The binder covers a patch of a histidine kinase from a Bacteroidota bacterium made up of several strands, the loops beside them and a neighbouring stretch of helix. The binder itself is a nanobody of 120 residues.

The target sequence is: MNPFYSFVNIYTVVGFFASIKLLKYWYHNQQLKSELENKNKTSELALLKSQVNPHFLFNTLNNIDSLVAIDQEKASDAIIKLSDIMRYMLYDTATDKVFLEKEINYLQSYIALQGLRFQNPEVVQFNISGSCSNFHIAPMLLIPFVENAFKHGKKTMNGAIIISLVCVPEKLVFTVSNKYDVPMLQQKDKTKGIGLSNVKRRLDLLYPDKYVLDINGDDGKYEVKLQIRMV

The starting nanobody is: QVQLQESGGGLVQAGGSLRLSCAASGRTSGINVMAWFRQTPGKEREFVAAIILFNDIELYADSVKGRLTISRGNAKNTVSLQMNVLKPDDTAVYYCAASRGTGGYNDFYWGQGTQVTVSS

In silico complex, binder last:
């Protein structure tokens, strides 16, 4: 029996089974990759759905409908602002960072649409100071603080909600304060809803050791102070 | 529209102290931030400190933290910069800056600057 032919036959059989095993391993890994991609897409869709506030959306649409007969220019402006908000929520949040101007424009549109619900335009004050051009920020980072102020704030007096954004080189300071009735301590705990805990988790991931978040509730005033170092 | 006047600059020995002041005049309504910057010849202006007048938050550059203190002055729209344990590296022209808080983007207004010289 020629040992050369025996060696070639064994080597051929081993090579064939090794190829089959590699193909099965490759196929299994492709299947795992596809499952992970689908899970990631499902998680992104759930996150996007959680960013949409249906009560805000329906209330805004109802206010626009009421405006159409009274003031067409205001109704048209409100539709444009709502469209800009929806575009930002659906498309611009896909990136890790956006120009701070985009986040500010979103906040301004949100505040303007919320203002349709108030008779007094002085209830909300939004102050922007310093050199805010060329800053980048994680999208949808600031809006939860503003939403919380509208949800729980007193809405009948001047300066009931004050929002301040200050930019100096390498630092951003964002402050939201709202007035409320002098409440029980339990009401203070309830203002920490799911949105603020999610923002704190995002801050820990995106700005580790680069932010200070300070939340106070004294004398009928609830105040959030956020500092971010942008270096 | 807004005029800023710095004062308090001068010559001081290393390890000494100096107090700068800045007063805003003209159309000062809506000023929300007052700040100090400094510039050495051949370099860009460097941020030193700022105070947010709305809530008295103090901001400092890392290079000056603990040695320099910004505070409100006695008069409205006035700030002071207390400079302690001065080093020759602190020699620069110090500029006062102010920014409004109205609903658009509001960049800084600038003063003329005051010279601070720290001798060894």
């Amino acid at each position: 029996m020629n040992p050369f032919y025996s060696f070639v036959n064994i080597y051929t059989v081993v090579g064939f089974f090794a190829s089959i095993k590699l193909l099965k391993y490759w196929y299994h890994n492709q299947q795992l990759k596809s499952e992970l991609e689908n899970k990631n897409k499902t998680s992104e869709l759930a996150l996007l759905k959680s960013q949409v506030n249906p009560h805000f959306l329906f209330n805004t649409l109802n206010n626009i409908d009421s405006l159409v007969a009274i003031d067409q220019e205001k109704a048209s402006d409100a539709i444009i602002k709502l469209s800009d908000i929806m575009r930002y929520m659906l498309y611009d949040t896909a990136t890790d960072k956006v120009f701070l101007e985009k986040e500010i424009n979103y906040l301004q549109s949100y505040i303007a649409l919320q203002g349709l619900r108030f008779q007094n335009p002085e209830v909300v004050q939004f102050n922007i100071s310093g050199s805010c051009s060329n800053f980048h920020i994680a999208p949808m980072l600031l809006i939860p603080f503003v939403e919380n102020a509208f949800k729980h704030g007193k809405k009948t007096m001047n300066g009931a909600i004050i929002i301040s954004l200050v930019c100096v080189p390498e630092k951003l300071v964002f402050t939201v304060s709202n007035k409320y009735d002098v409440p029980m301590l339990q009401q203070k705990d309830k203002t920490k809803g799911i949105g603020l805990s999610n923002v704190k988790r995002r801050l820990d991931l995106l700005y580790p050791d680069k932010y200070v978040l300070d939340i106070n509730g004294d004398d009928g005033k609830y105040e959030v102070k956020l500092q971010i170092r942008m270096v | 529209q807004v005029q800023l006047q710095e004062s308090g600059g001068g010559l001081v020995q290393a390890g000494g102290s100096l107090r700068l002041s800045c007063a805003a005049s003209g159309r000062t309504s809506g000023i929300n931030v007052m700040a100090w910057f400094r510039q050495t010849p051949g370099k860009e202006r460097e941020f030193v400190a700022a105070i947010i007048l709305f809530n008295d938050i103090e901001l400092y550059a890392d290079s000056v933290k603990g040695r320099l203190t910004i505070s409100r002055g006695n008069a409205k729209n006035t700030v002071s910069l207390q400079m302690n344990v001065l080093k020759p590296d602190d020699t620069a022209v110090y500029y006062c800056a102010a920014s409004r808080g109205t609903g658009g983007y509001n960049d800084f207004y600038w003063g003329q600057g005051t010279q601070v010289t720290v001798s060894s």

All structures and binding outcomes here are computer predictions, not measurements. Each design is made from the incumbent, the best sequence so far, and compared with it. Substitutions are always in the binder.

In the model, does G101I+F108I tighten or loosen the complex? Both sites lie in CDR3, where G101 grazes target residues F126 to S129 and F108 rests on the target's G130.

It loosens the modelled complex greatly, leaving no reliable pose. The loop may need glycine's flexibility or the aromatic ring, but the pair does not reveal which.

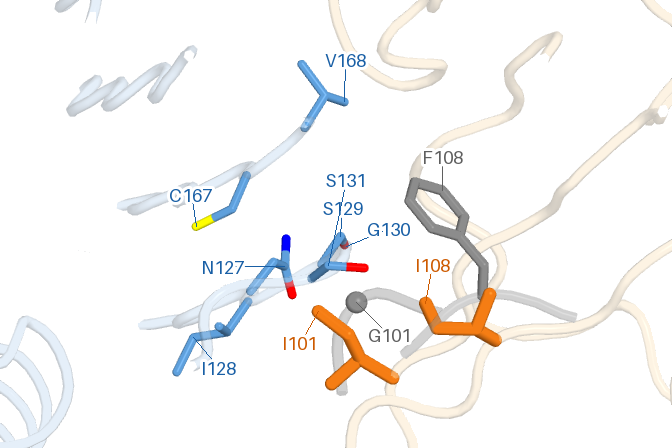
G101I+F108I is overlaid on the incumbent's pose, with old side chains gray, new ones orange and target residues, including N127 to S131, blue. The close-ups each come from a single predicted structure, whose polar contacts are dashed; some don't hold up in repeat predictions, and the text doesn't count them.

Which way does T102I shift predicted affinity? T102, in CDR3, only brushes the target's F126 and I128.

Affinity likely drops sharply, and the binder cannot be placed with confidence. Such light contacts do not explain the loss, though isoleucine's extra bulk or missing hydroxyl might.

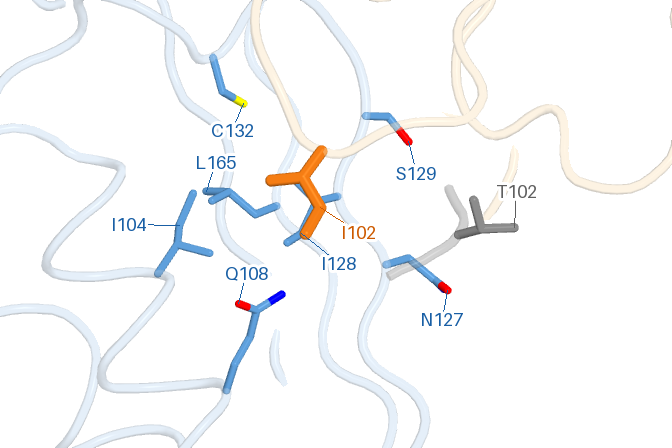
T102I is overlaid on the incumbent's pose near target I104, Q108 and I128.

True or false: F54W strengthens predicted binding? F54, in CDR2, lies against the target's strand residues I162 and S164.

False; predicted binding is essentially unchanged, and F54 stays. Tryptophan keeps those contacts, reaches target T175 and hydrogen-bonds to S164. There seems to be room for a larger ring, but added contacts need not bring a gain.

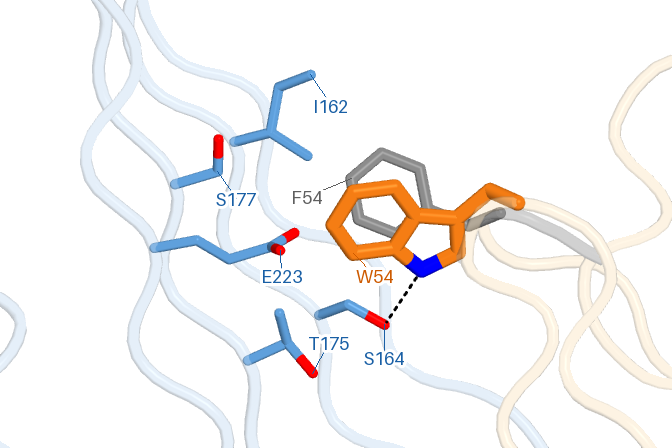
F54W is shown with target I162, S164 and T175.

Does S99N+N106Y make the modelled complex tighter or looser? In CDR3, S99 sits against target S129 and hydrogen-bonds to the backbone of G130, while N106 bonds to the backbone at target I128 and G130.

The complex is predicted to be far looser, with no dependable pose. Small polar side chains can approach an exposed backbone closely, and larger ones plausibly spoil that fit.

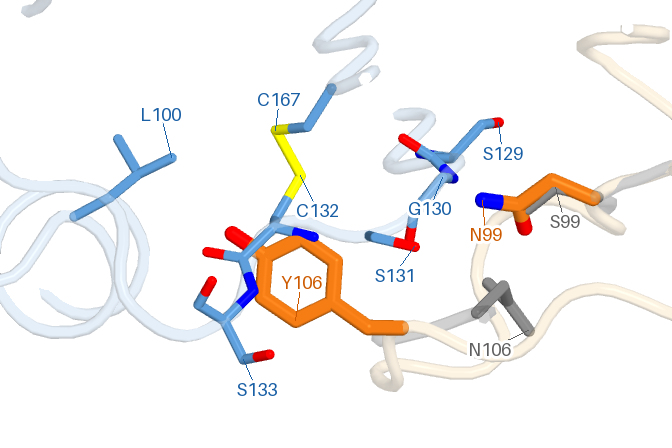
S99N+N106Y is overlaid on the incumbent's pose beside target S129 to S133.

Can you predict how S99A+N106Q moves affinity? It replaces the same serine and asparagine that bond to the target backbone at G130 and I128.

Expected affinity falls steeply, again without a trustworthy pose. Alanine removes a hydroxyl and glutamine moves an amide farther out, so precise hydrogen-bond geometry may matter, although neither substitution is tested alone.

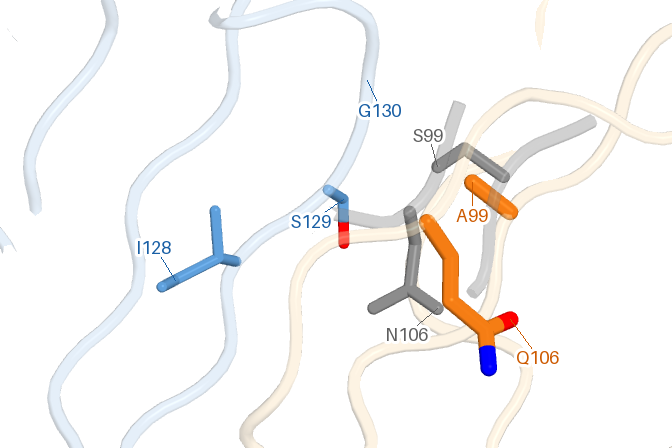
S99A+N106Q is shown with target I128, S129 and G130.

Is it true that G103N+D107N strengthens modelled binding? In CDR3, G103 skims the target's Q108, F126 and I128, and D107 hydrogen-bonds to its S131.

It is false; modelled binding gets weaker and the pose is uncertain. Asparagine may alter the loop's shape at 103, or the lost charge at 107 may matter.

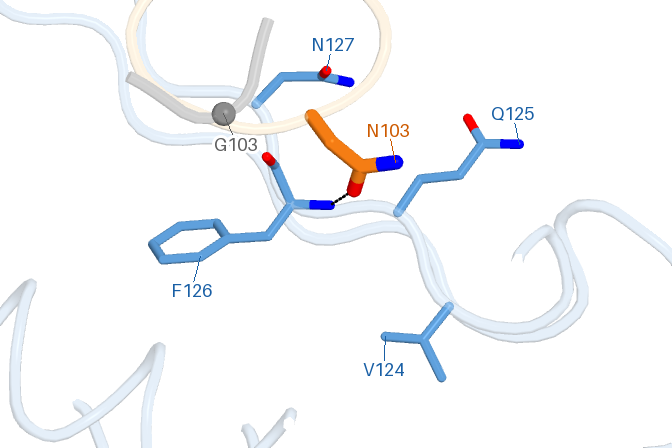
G103N is shown with target V124 to N127.

Does Y105E+F108Y tighten or loosen the computed complex? Y105, in CDR3, nestles against the target's helix residues E101 and I104 and its loop residue C132, while F108 covers target G130.

It loosens the computed complex severely, and no convincing pose emerges. Glutamate gives up a broad nonpolar surface and could repel target E101, though the new hydroxyl at 108 may contribute.

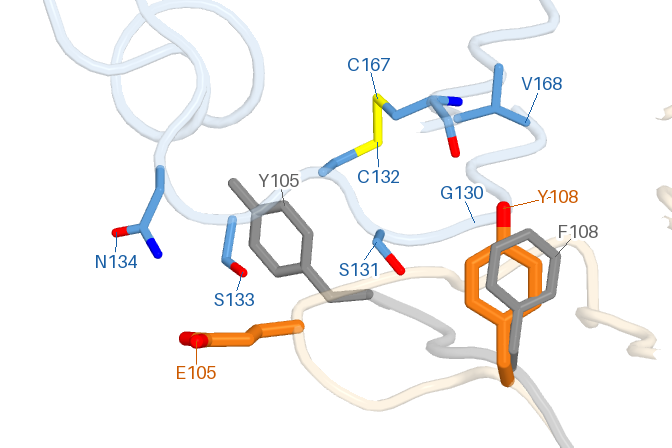
Y105E+F108Y is overlaid on the incumbent's pose near target G130 to N134.

In which direction does T102V move predicted affinity? This is again the threonine at the fringe of target F126 and I128.

Affinity likely drops a long way, with no secure placement. Valine is about threonine's size, so bulk alone is a poor explanation. Both valine and isoleucine lack the hydroxyl, which may help organize the loop or keep it solvated.

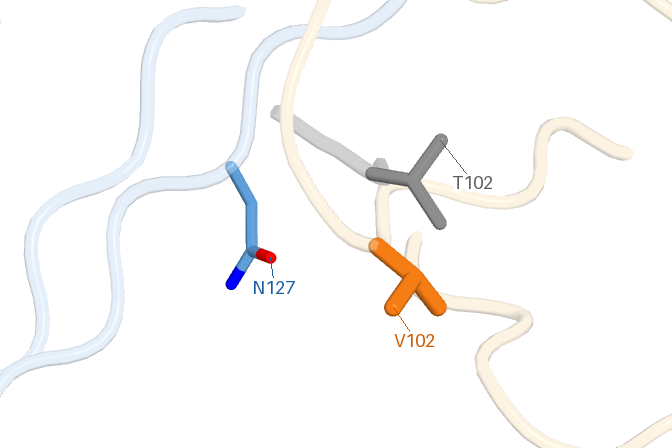
T102V is shown beside target N127.

True or false: Y105G improves computed binding? It removes the ring that meets target E101, I104 and C132.

False; computed binding is much weaker, and the pose is unresolved. This lone substitution shows that position 105 matters in the model, probably because glycine leaves the patch uncovered or makes CDR3 too mobile.

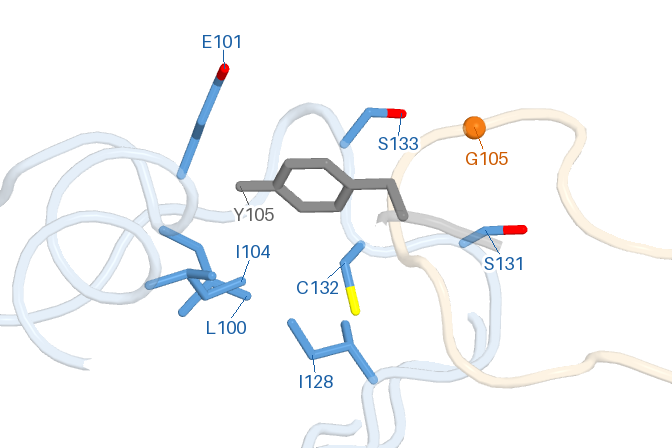
Y105G is overlaid on the incumbent's pose near target E101, I104 and C132.

Is the modelled complex tighter or looser with N55Y+Y105R? N55, in CDR2, hydrogen-bonds to target T175, and Y105 lies between the target's helix and C132.

It is far looser in the model, which offers no reliable contacts to inspect. Charged arginine may suit the partly nonpolar patch poorly, but replacing the hydrogen-bonding N55 could also be costly.

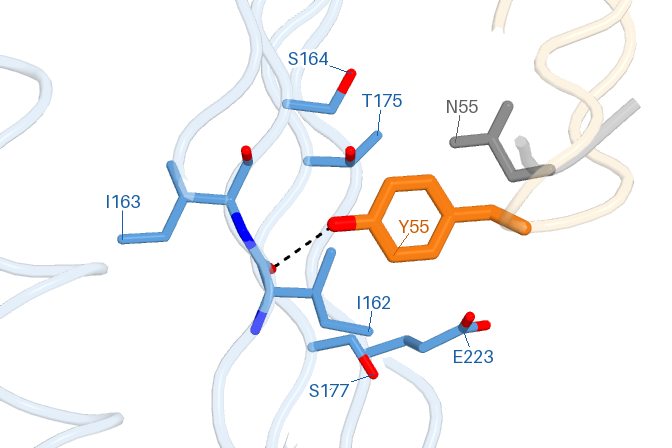
N55Y is shown with target I162, S164 and T175.

Where does R100L send predicted affinity? R100, in CDR3, hydrogen-bonds to target S129 through its own backbone.

Upward; affinity likely rises, and this design becomes the incumbent. L100 keeps the same backbone bond, so the contacts do not explain the gain. Perhaps the loop settles more readily without a long, charged side chain.

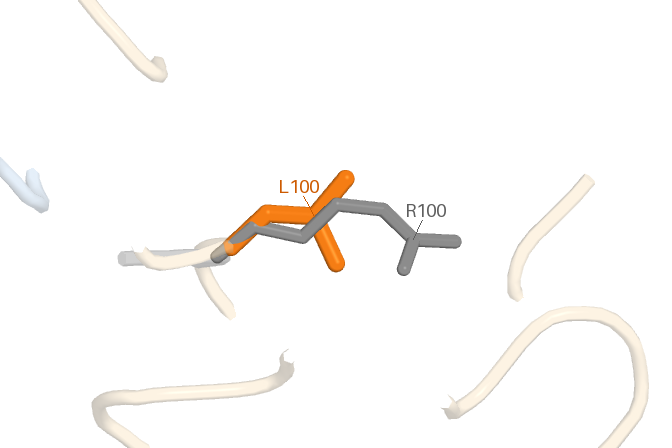
R100L is shown with no target residue near enough to draw.

True or false: E58T+G103P strengthens predicted binding? E58, in CDR2, has no lasting contact with the target, and G103 lightly meets its Q108 and F126.

True; predicted binding improves, and both substitutions join L100 in the incumbent. T58 still makes no steady contact, while the backbone of P103 hydrogen-bonds to target Q108. Elsewhere, N106 loses its backbone bond to target G130. Proline may hold the loop in a useful shape that asparagine would not, although removing the charge at 58 could also help.

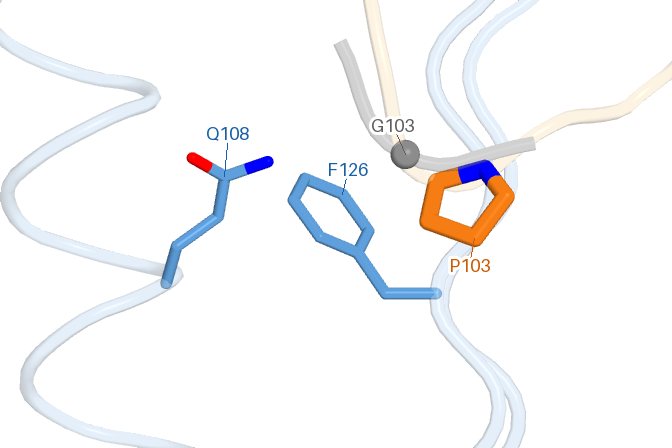
G103P is shown with target Q108 and F126.

In the model, does L59Y+G104L tighten or loosen the complex? L59, in CDR2, fits against target V168, K171 and V173, while G104, in CDR3, just reaches target I128.

It loosens the modelled complex markedly, leaving the pose in doubt, and the incumbent stands. Tyrosine may crowd the valines, or the loop may have no room for a side chain at 104.

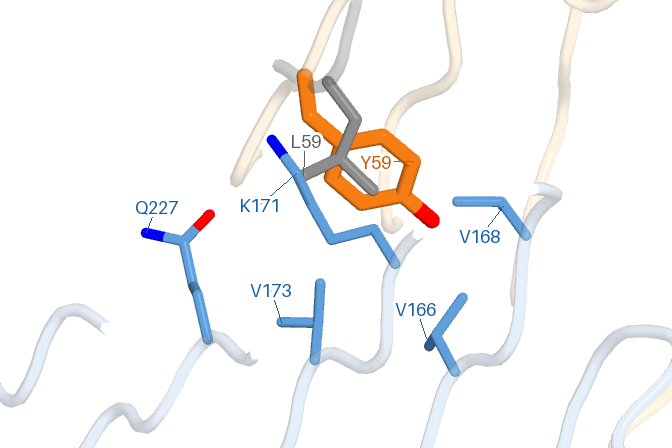
L59Y is shown with target V168, K171 and V173.

Which way does L100I+Y105L shift expected affinity? L100 has its backbone bond to target S129. In the incumbent, Y105 contacts target E101, I104, C132 and S133 and hydrogen-bonds to the backbone of E101.

Affinity likely rises, and both substitutions are kept. I100 only grazes target I128 and S129, and L105 rests against E101, so the thinner contacts do not account for the gain. Leucine may preserve an uncharged, nonpolar bulk that glycine, glutamate and arginine lack, and isoleucine may stiffen the loop, but neither can be credited alone.

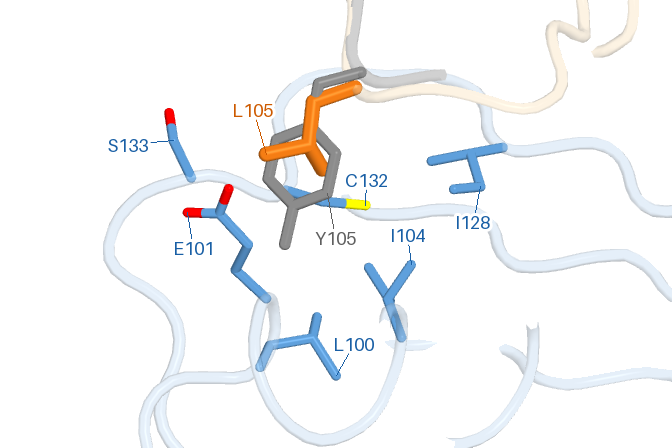
Y105L is shown with target E101, I104 and C132.

The best design overall carries E58T+R100I+G103P+Y105L. It has a confidently modelled interface and is predicted to bind far better than the starting nanobody.

Its sequence is: QVQLQESGGGLVQAGGSLRLSCAASGRTSGINVMAWFRQTPGKEREFVAAIILFNDITLYADSVKGRLTISRGNAKNTVSLQMNVLKPDDTAVYYCAASIGTPGLNDFYWGQGTQVTVSS

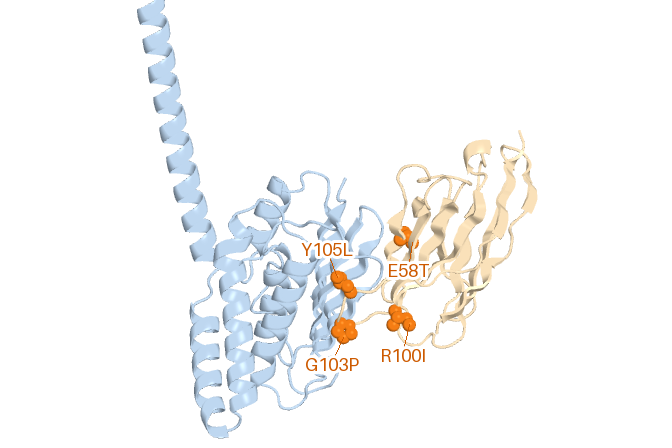
The whole final complex is shown with the target pale blue, the binder pale orange and the substituted side chains as orange spheres.

Against this target, the predictions favor a nonpolar face over V166, V168, P169 and V173, supplied by the binder's V33, F37, F47, I52 and L59, although only L59 among these is varied. Nearby, binder position 54 accepts either phenylalanine or tryptophan. Along target I128 to G130, the favored pattern is hydrogen bonding from small polar binder residues: N32, S99, N106 and the backbone of T102, with F108 covering the adjacent target loop.

The predictions also favor an aliphatic residue at binder position 100, proline at 103 alongside threonine at 58, and a sizeable hydrophobic residue at 105, best seen as leucine paired with I100. They argue against glycine at 105 and against valine or isoleucine at 102. Less certainly, because the evidence comes from paired substitutions, they discourage charge at 105, bulk at G101, G104 or L59, and replacement of S99, N106 or F108.